# Interface mutations in a minibinder against a bacterial antitoxin

The binder covered a mixed surface on its target, a bacterial antitoxin: a helical face where nonpolar side chains lay among charged and polar ones, and the largely hydrophobic strands beside it. All structures and binding effects reported here were computed, and none is an experimental observation.

Target sequence: MRFVTVTELKQRATQIVSQIQASGEEIVITKNGKPVVLMRNVHEKEIVLMASMESKQGHGPFNRQGG

Starting binder, 94 residues: SSAAERARRYLRFIEAILDALEKDDPRLEEIEDMALELIKNPDADVEVEVEDDFTEEDEEIIENNAEALANGARGVLLSLVMGHRAYEAAKRAQ

Predicted complex (target, then binder):
């Protein structure tokens, strides 16, 4: 798990995204020392995307519901 | 558009969302909605204003890894939007 500030990720987005894509590591973004975003399983984009959206709207995976 | 151009668009939205998070910009949700449109359709007619653009070093990374970076940046962008909205939803539930 890697911690990066909002400012650092903004300034080095291309490099950090390239590293995350290659390694699949989880990222915690911090602002003023507080976690504000957790990014998990970025390299498993399809599965992570659907699961993340489902958990915030209730339960159950989308059956290609889109959006 | 090319993989390199898609990567640039995703990275610009990542930058714009992070800038909005840093500044507590009230337009953050609007920017996130546009990012979701771009994620769904790489040719979506959405744009963001970003003052600082890519360095020569950044452009070399993009051009040398365009397809992988476009996919990675899309994933990061979506995770950023959904992670922020999950955090906000959890705050509201408390």
């Amino acid at each position: 798990m890697r911690f990066v500030t909002v400012t650092e990720l903004k300034q080095r987005a291309t490099q950090i995204v390239s590293q995350i894509q290659a390694s699949g590591e989880e990222i915690v973004i911090t602002k003023n020392g507080k976690p504000v975003v957790l990014m998990r399983n970025v390299h498993e984009k399809e599965i992570v995307l659907m699961a993340s959206m489902e958990s915030k709207q209730g339960h159950g995976p989308f059956n290609r519901q889109g959006g | 558009s090319s993989a390199a151009e898609r990567a640039r668009r995703y990275l610009r939205f990542i930058e714009a969302i992070l800038d909005a998070l840093e500044k507590d910009d009230p337009r953050l949700e609007e920017i996130e909605d546009m990012a979701l449109e771009l994620i769904k359709n790489p040719d979506a007619d959405v744009e963001v204003e970003v003052e600082d653009d890519f360095t020569e070093e950044d452009e070399e990374i993009i051009e040398n890894n365009a397809e992988a970076l476009a996919n990675g940046a899309r994933g990061v962008l979506l995770s950023l939007v959904m992670g922020h909205r999950a955090y906000e939803a959890a705050k509201r539930a408390q």

In helix 1 of the starting binder, L11 lay against target T14 and V17, and L18 against V6, L9 and K10. Binder D19 and E22 formed salt bridges with target K10, and loop residue D24 formed another with K31. Helix 3 ran from target T14, Q15, V17 and S18 to the strand residues V36, V37 and M39. Each variant was made from, and compared with, the working design, meaning the best one up to that point.

## 1. A73L/G83S

With A73L/G83S, predicted affinity fell sharply. Both positions lie in binder helix 3, where A73 had only grazed target V17, and G83 had grazed V36, V37 and L38. The variant could not be placed on the target with confidence, so its contacts were unknown. Both mutations added bulk where space may have been tight, but their effects could not be separated here.

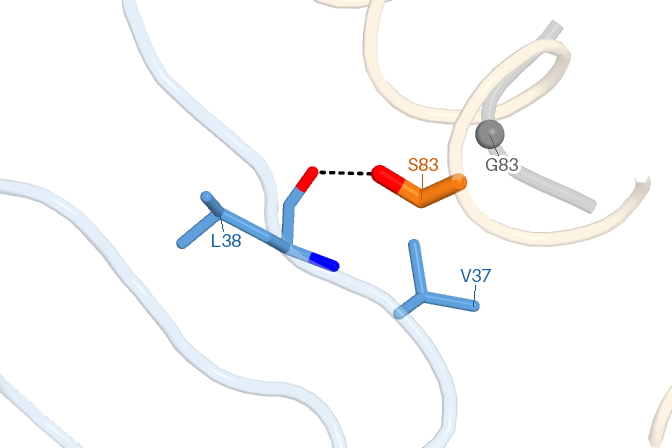
G83S near target V37 and L38, with the old side chain in gray, the new one in orange and target residues in blue. These views use one predicted model apiece and draw its polar contacts as dashes; the text goes by what most predictions agree on, which may be fewer bonds.

## 2. L11F

The L11F variant was expected to be a weaker binder. In helix 1, L11 had rested against target T14 and V17, whereas the phenylalanine variant gave no reliable bound structure. A rigid aromatic ring may have been too large for a site that accommodated leucine.

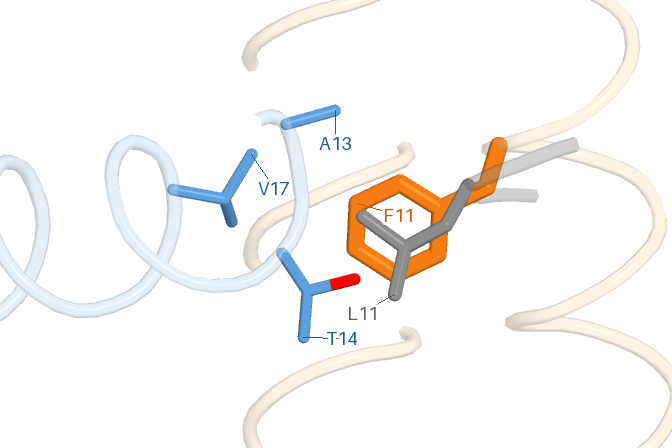
L11F with target A13, T14 and V17.

## 3. D24E/A73Q

Predicted affinity fell with D24E/A73Q. Binder loop residue D24 had formed a salt bridge with target K31, and A73 had lightly touched V17. The variant's position on the target was uncertain. Glutamate kept the charge at 24 while lengthening its reach, and glutamine put a larger, polar group beside a valine; either could have been responsible.

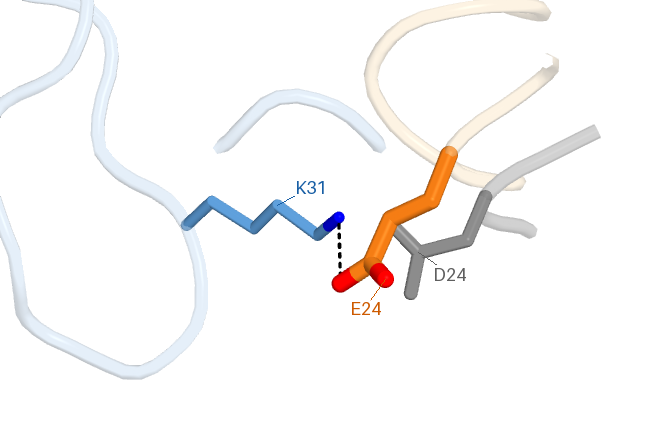
D24E with target K31.

## 4. L11I/L80T

L11I/L80T left predicted affinity about the same. Binder I11 kept contact with target T14 but not V17, and T80 in helix 3 met V37 as leucine had. Elsewhere, binder E22 gained contact with target V6 and R74 formed a salt bridge with E44, while L18 lost V6 and S79 lost M39. These shifts may have offset one another, and the working design was retained.

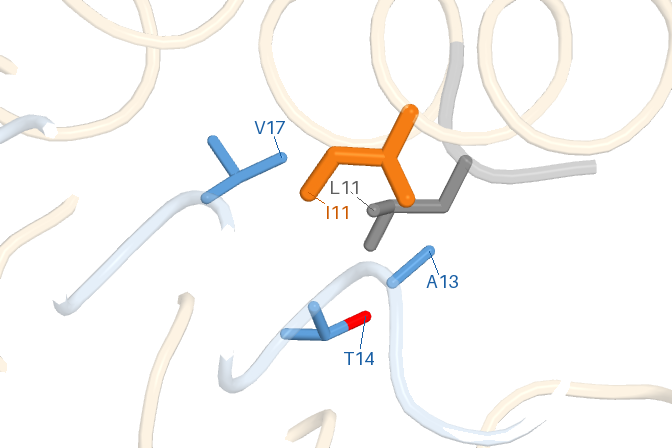
L11I with target A13, T14 and V17.

## 5. A86T

A86T made no appreciable difference to predicted affinity. Neither alanine nor threonine at this helix 3 position held a steady contact with the target, so the added methyl and hydroxyl groups apparently had no partner there. The mutation was not kept.

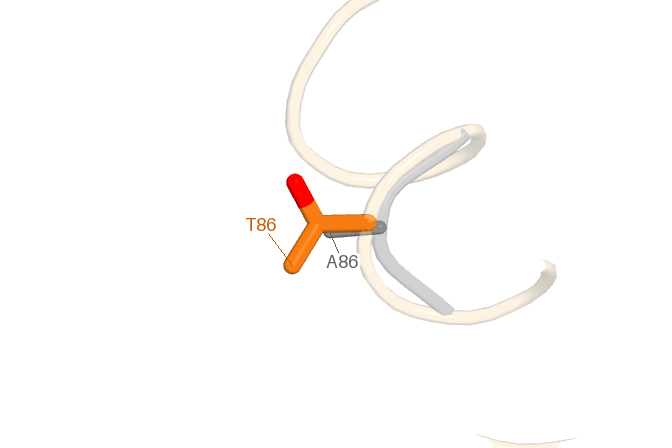
A86T, with the old binder laid onto the new pose and no target residue close enough to be drawn.

## 6. R74E

R74E was expected to weaken binding. In helix 3, R74 had made no persistent target contact, and E74 only brushed target I47, so the direct contacts did not explain the decline. Charge was a possible cause: arginine had reached target E44 in variant 4, and glutamate would be repelled by that acidic residue.

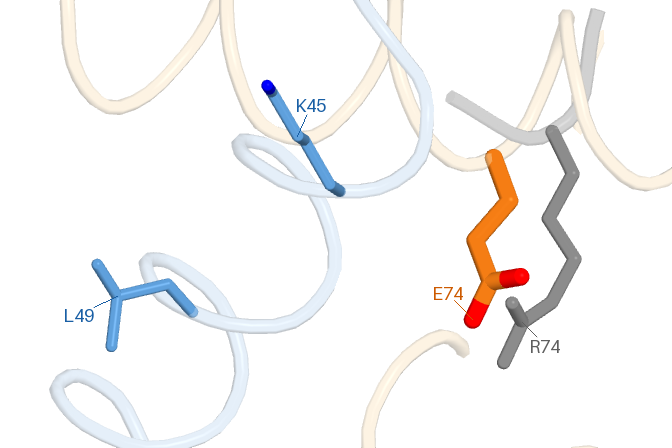
R74E with target K45 and L49.

## 7. Y87K

Predicted affinity was essentially unchanged by Y87K. The tyrosine in binder helix 3 had lain against target V36, whereas the lysine formed a hydrogen bond to that residue's backbone. Binder E22 also gained contact with target V6. The polar interaction seemed an adequate substitute for aromatic packing, but Y87 stayed in the working design.

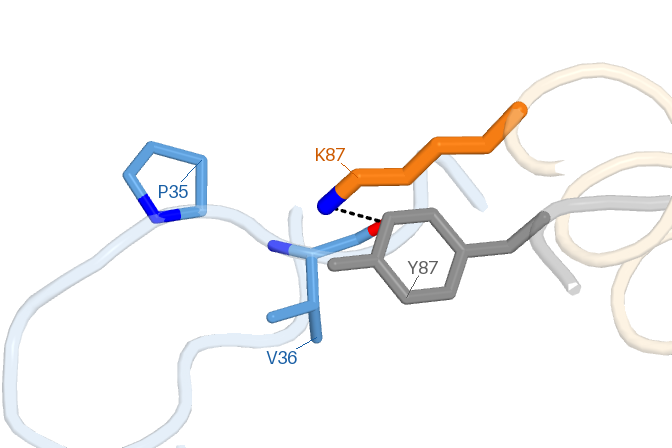
Y87K with target P35 and V36.

## 8. E57D

The E57D variant was expected to bind about as well as the working design. Binder E57, in helix 3, had formed a hydrogen bond with target Q15, and the shorter aspartate held no steady contact. That bond probably contributed little, as is common where water can replace a polar partner. E57 was retained.

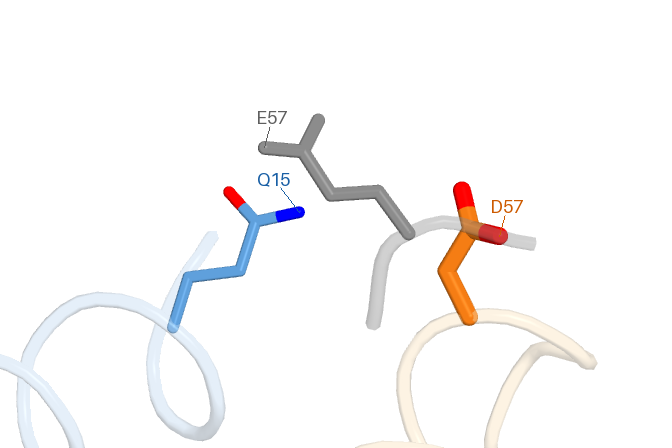
E57D with target Q15.

## 9. D19E

With D19E, predicted affinity held roughly level. In binder helix 1, D19 had both leaned on target K10 and formed a salt bridge with it; E19 kept only the packing. Binder E22 also paired with K10, which may have made the lost bridge dispensable. The working design did not change.

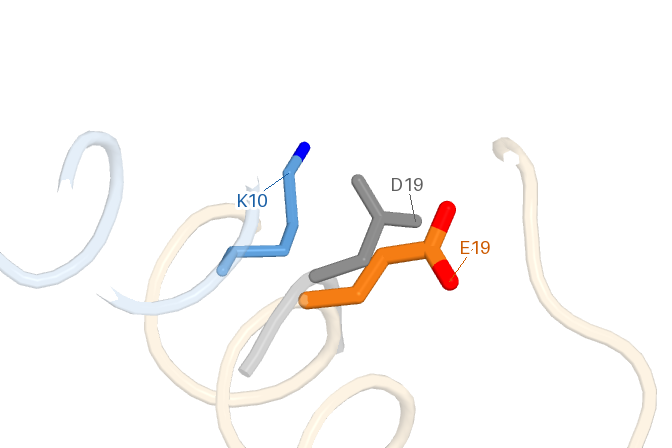
D19E with target K10.

## 10. A73L

A73L alone was expected to give a much weaker binder. Alanine had made only slight contact with target V17, and no dependable complex was obtained with leucine. This mutation was therefore enough to produce a loss like that of variant 1, leaving the effect of G83S unknown. Together with the decline of the A73Q-containing variant, it suggested that position 73 had little room for a larger side chain.

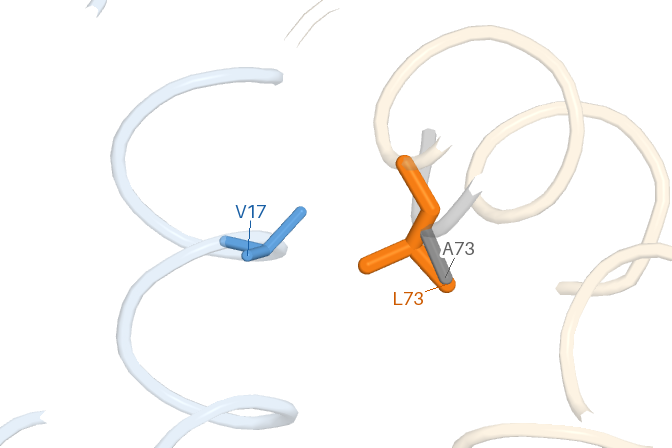
A73L with target V17.

## 11. G75A

Predicted affinity rose with G75A. In binder helix 3, G75 had grazed target V42, and alanine lightly touched both V42 and I47. Binder helix 2 also gained contacts, L36 with target A51 and K40 with S52. The added methyl group suited these nonpolar neighbours, and alanine favors a helix more than glycine does, so it may have steadied the binder against this part of the target. This variant became the working design.

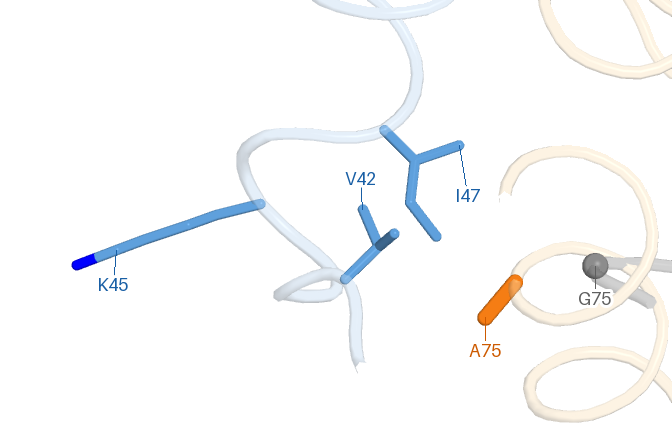
G75A with target V42, K45 and I47.

## 12. E15I/K40L

The E15I/K40L variant was expected to be a stronger binder. In helix 1, E15 had scarcely reached target K10, whereas I15 settled against A13. In helix 2, K40 had lain on target A51 and S52 and formed a hydrogen bond with S55; L40 gave up that bond, kept the packing and extended it to V48.

Both mutations replaced a charged side chain with a hydrophobic one facing nonpolar target residues, which probably improved burial at the interface. Neither was tested alone, so the gain belonged to the pair. Both were carried forward with G75A.

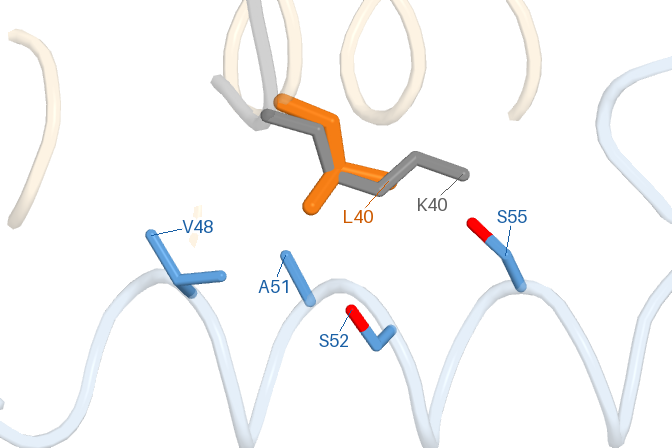
K40L with target V48, A51, S52 and S55.

## 13. L78F

L78F lowered predicted affinity. In binder helix 3, L78 had nestled against target I47 and A51. Phenylalanine kept I47, lost A51 and reached V42 and M50, while binder R74 gained a salt bridge with target E44. The new contacts did not account for the decline; possibly the ring fitted this hydrophobic patch less comfortably than leucine. L78 was kept.

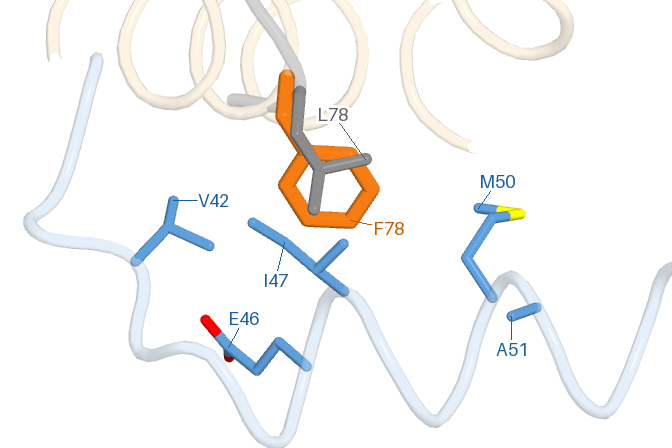
L78F with target V42, E46, I47, M50 and A51.

## 14. G72A/A75G

G72A/A75G was expected to bind more weakly than the working design. In helix 3, G72 had skimmed target V17 and Q21, and A72 pressed on Q21. The restored G75 still brushed V42 and I47. Binder A68 gained contact with target Q21, while L80 lost M39. Undoing the favorable G75A mutation plausibly contributed to the loss, but this variant could not apportion it between the two sites.

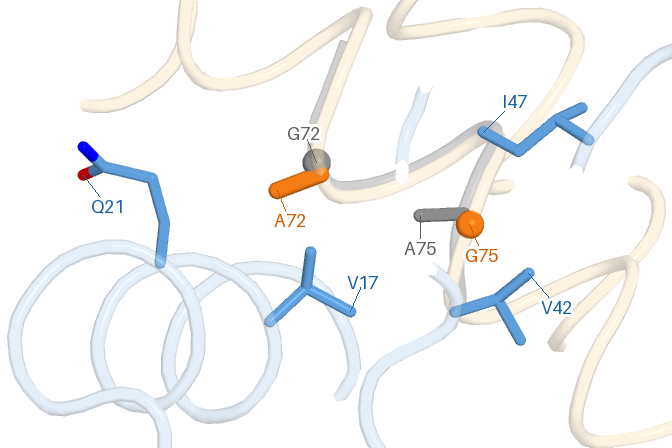
G72A/A75G with target V17, Q21, V42 and I47.

## 15. G72A/L78F

For G72A/L78F, predicted affinity dropped steeply. Binder A72 again bore on target Q21, and F78 contacted V42 and M50 as well as leucine's partners, I47 and A51. Binder L11 gained target A13, and R74 exchanged its packing on I47 for a salt bridge with E44. The loss exceeded that with L78F alone, implying that G72A was harmful at least in this combination. Even a methyl group at 72 may have crowded the approach of helix 3.

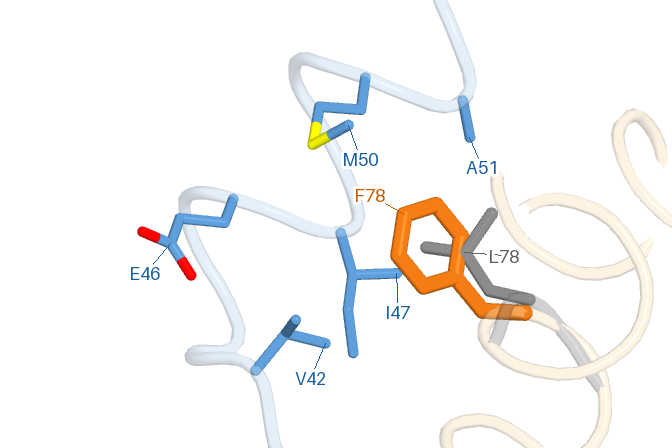
L78F with target V42, E46, I47, M50 and A51.

## 16. E37A/L78F

Predicted affinity also fell with E37A/L78F. Position 37, in binder helix 2, had no steady target partner as either glutamate or alanine. F78 again met target V42, I47, M50 and A51, and binder R74 again left I47 and paired with E44. The outcome resembled that of L78F alone, suggesting that the phenylalanine carried the penalty and E37A did little.

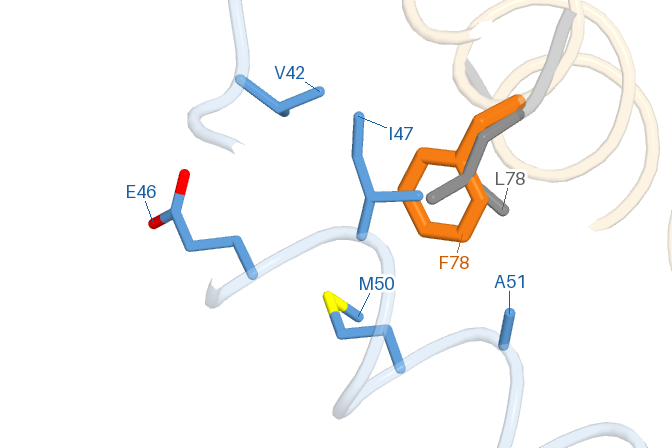
L78F with target V42, E46, I47, M50 and A51.

## 17. M82Y

The M82Y variant was expected to be a far weaker binder. In helix 3, M82 had lain across target M50 and E54, whereas tyrosine kept only M50. Binder L78 also gained contact with M50. These modest shifts did not fully explain so large a loss, although a rigid ring may have been unable to follow the target helix as flexible methionine had.

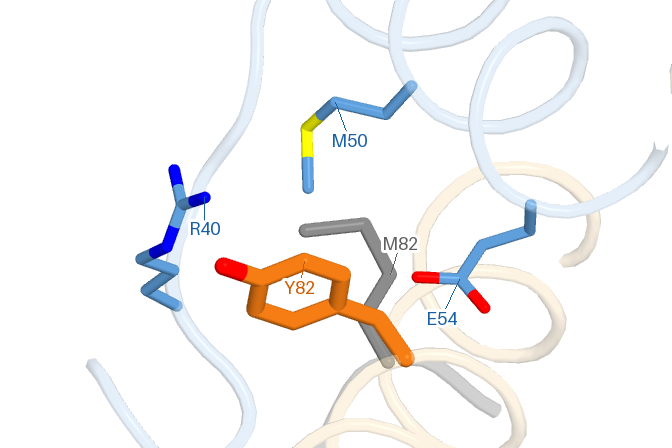
M82Y with target R40, M50 and E54.

## The best design

The best design overall was variant 12, carrying E15I, K40L and G75A. It was expected to be a much stronger binder than the starting design, and its interface was modelled with confidence.

Final sequence: SSAAERARRYLRFIIAILDALEKDDPRLEEIEDMALELILNPDADVEVEVEDDFTEEDEEIIENNAEALANGARAVLLSLVMGHRAYEAAKRAQ

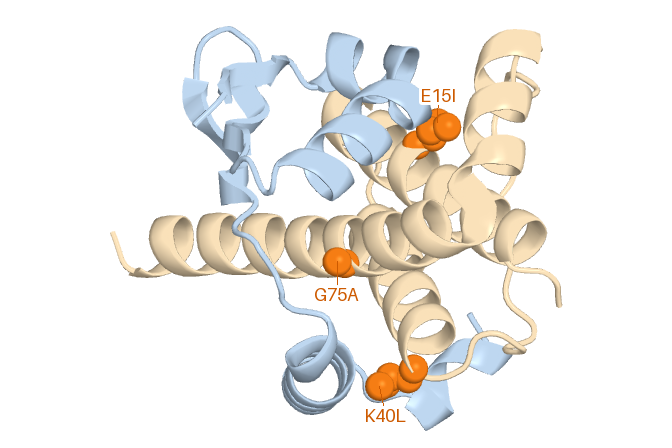
The final complex, with the target in pale blue, the binder in pale orange and side chains that differ from the start as orange spheres.

## What the predictions favored on this target

The predictions favored aliphatic side chains across the target's nonpolar patches. Binder L11, I15, L18, I61, L69 and V76 covered the helical face from target V6 to S18, while V76, S79, L80 and Y87 met the strand residues V36, V37 and M39. The best design also engaged the target helix from I47 to S55, through binder L36, L40, R74, L78 and M82. Alanine was preferred to glycine at 75, and the hydrophobic pair at 15 and 40 to the original charged pair.

Complementary charges accompanied this packing: binder D19 and E22 faced target K10, D24 faced K31, and R85 faced E54. Some polar contacts appeared expendable, including the E57 hydrogen bond and the D19 salt bridge, and position 87 accepted either tyrosine or lysine.

The predictions argued against aromatic rings at binder positions 11, 78 and 82, and against an acidic residue at 74. They favored keeping alanine at 73 and, less certainly, glycine at 72, where helix 3 passed target V17 and Q21. At these sites a light contact did not appear to mean spare room, and at 78 a larger side chain reached more of the target yet lowered predicted affinity.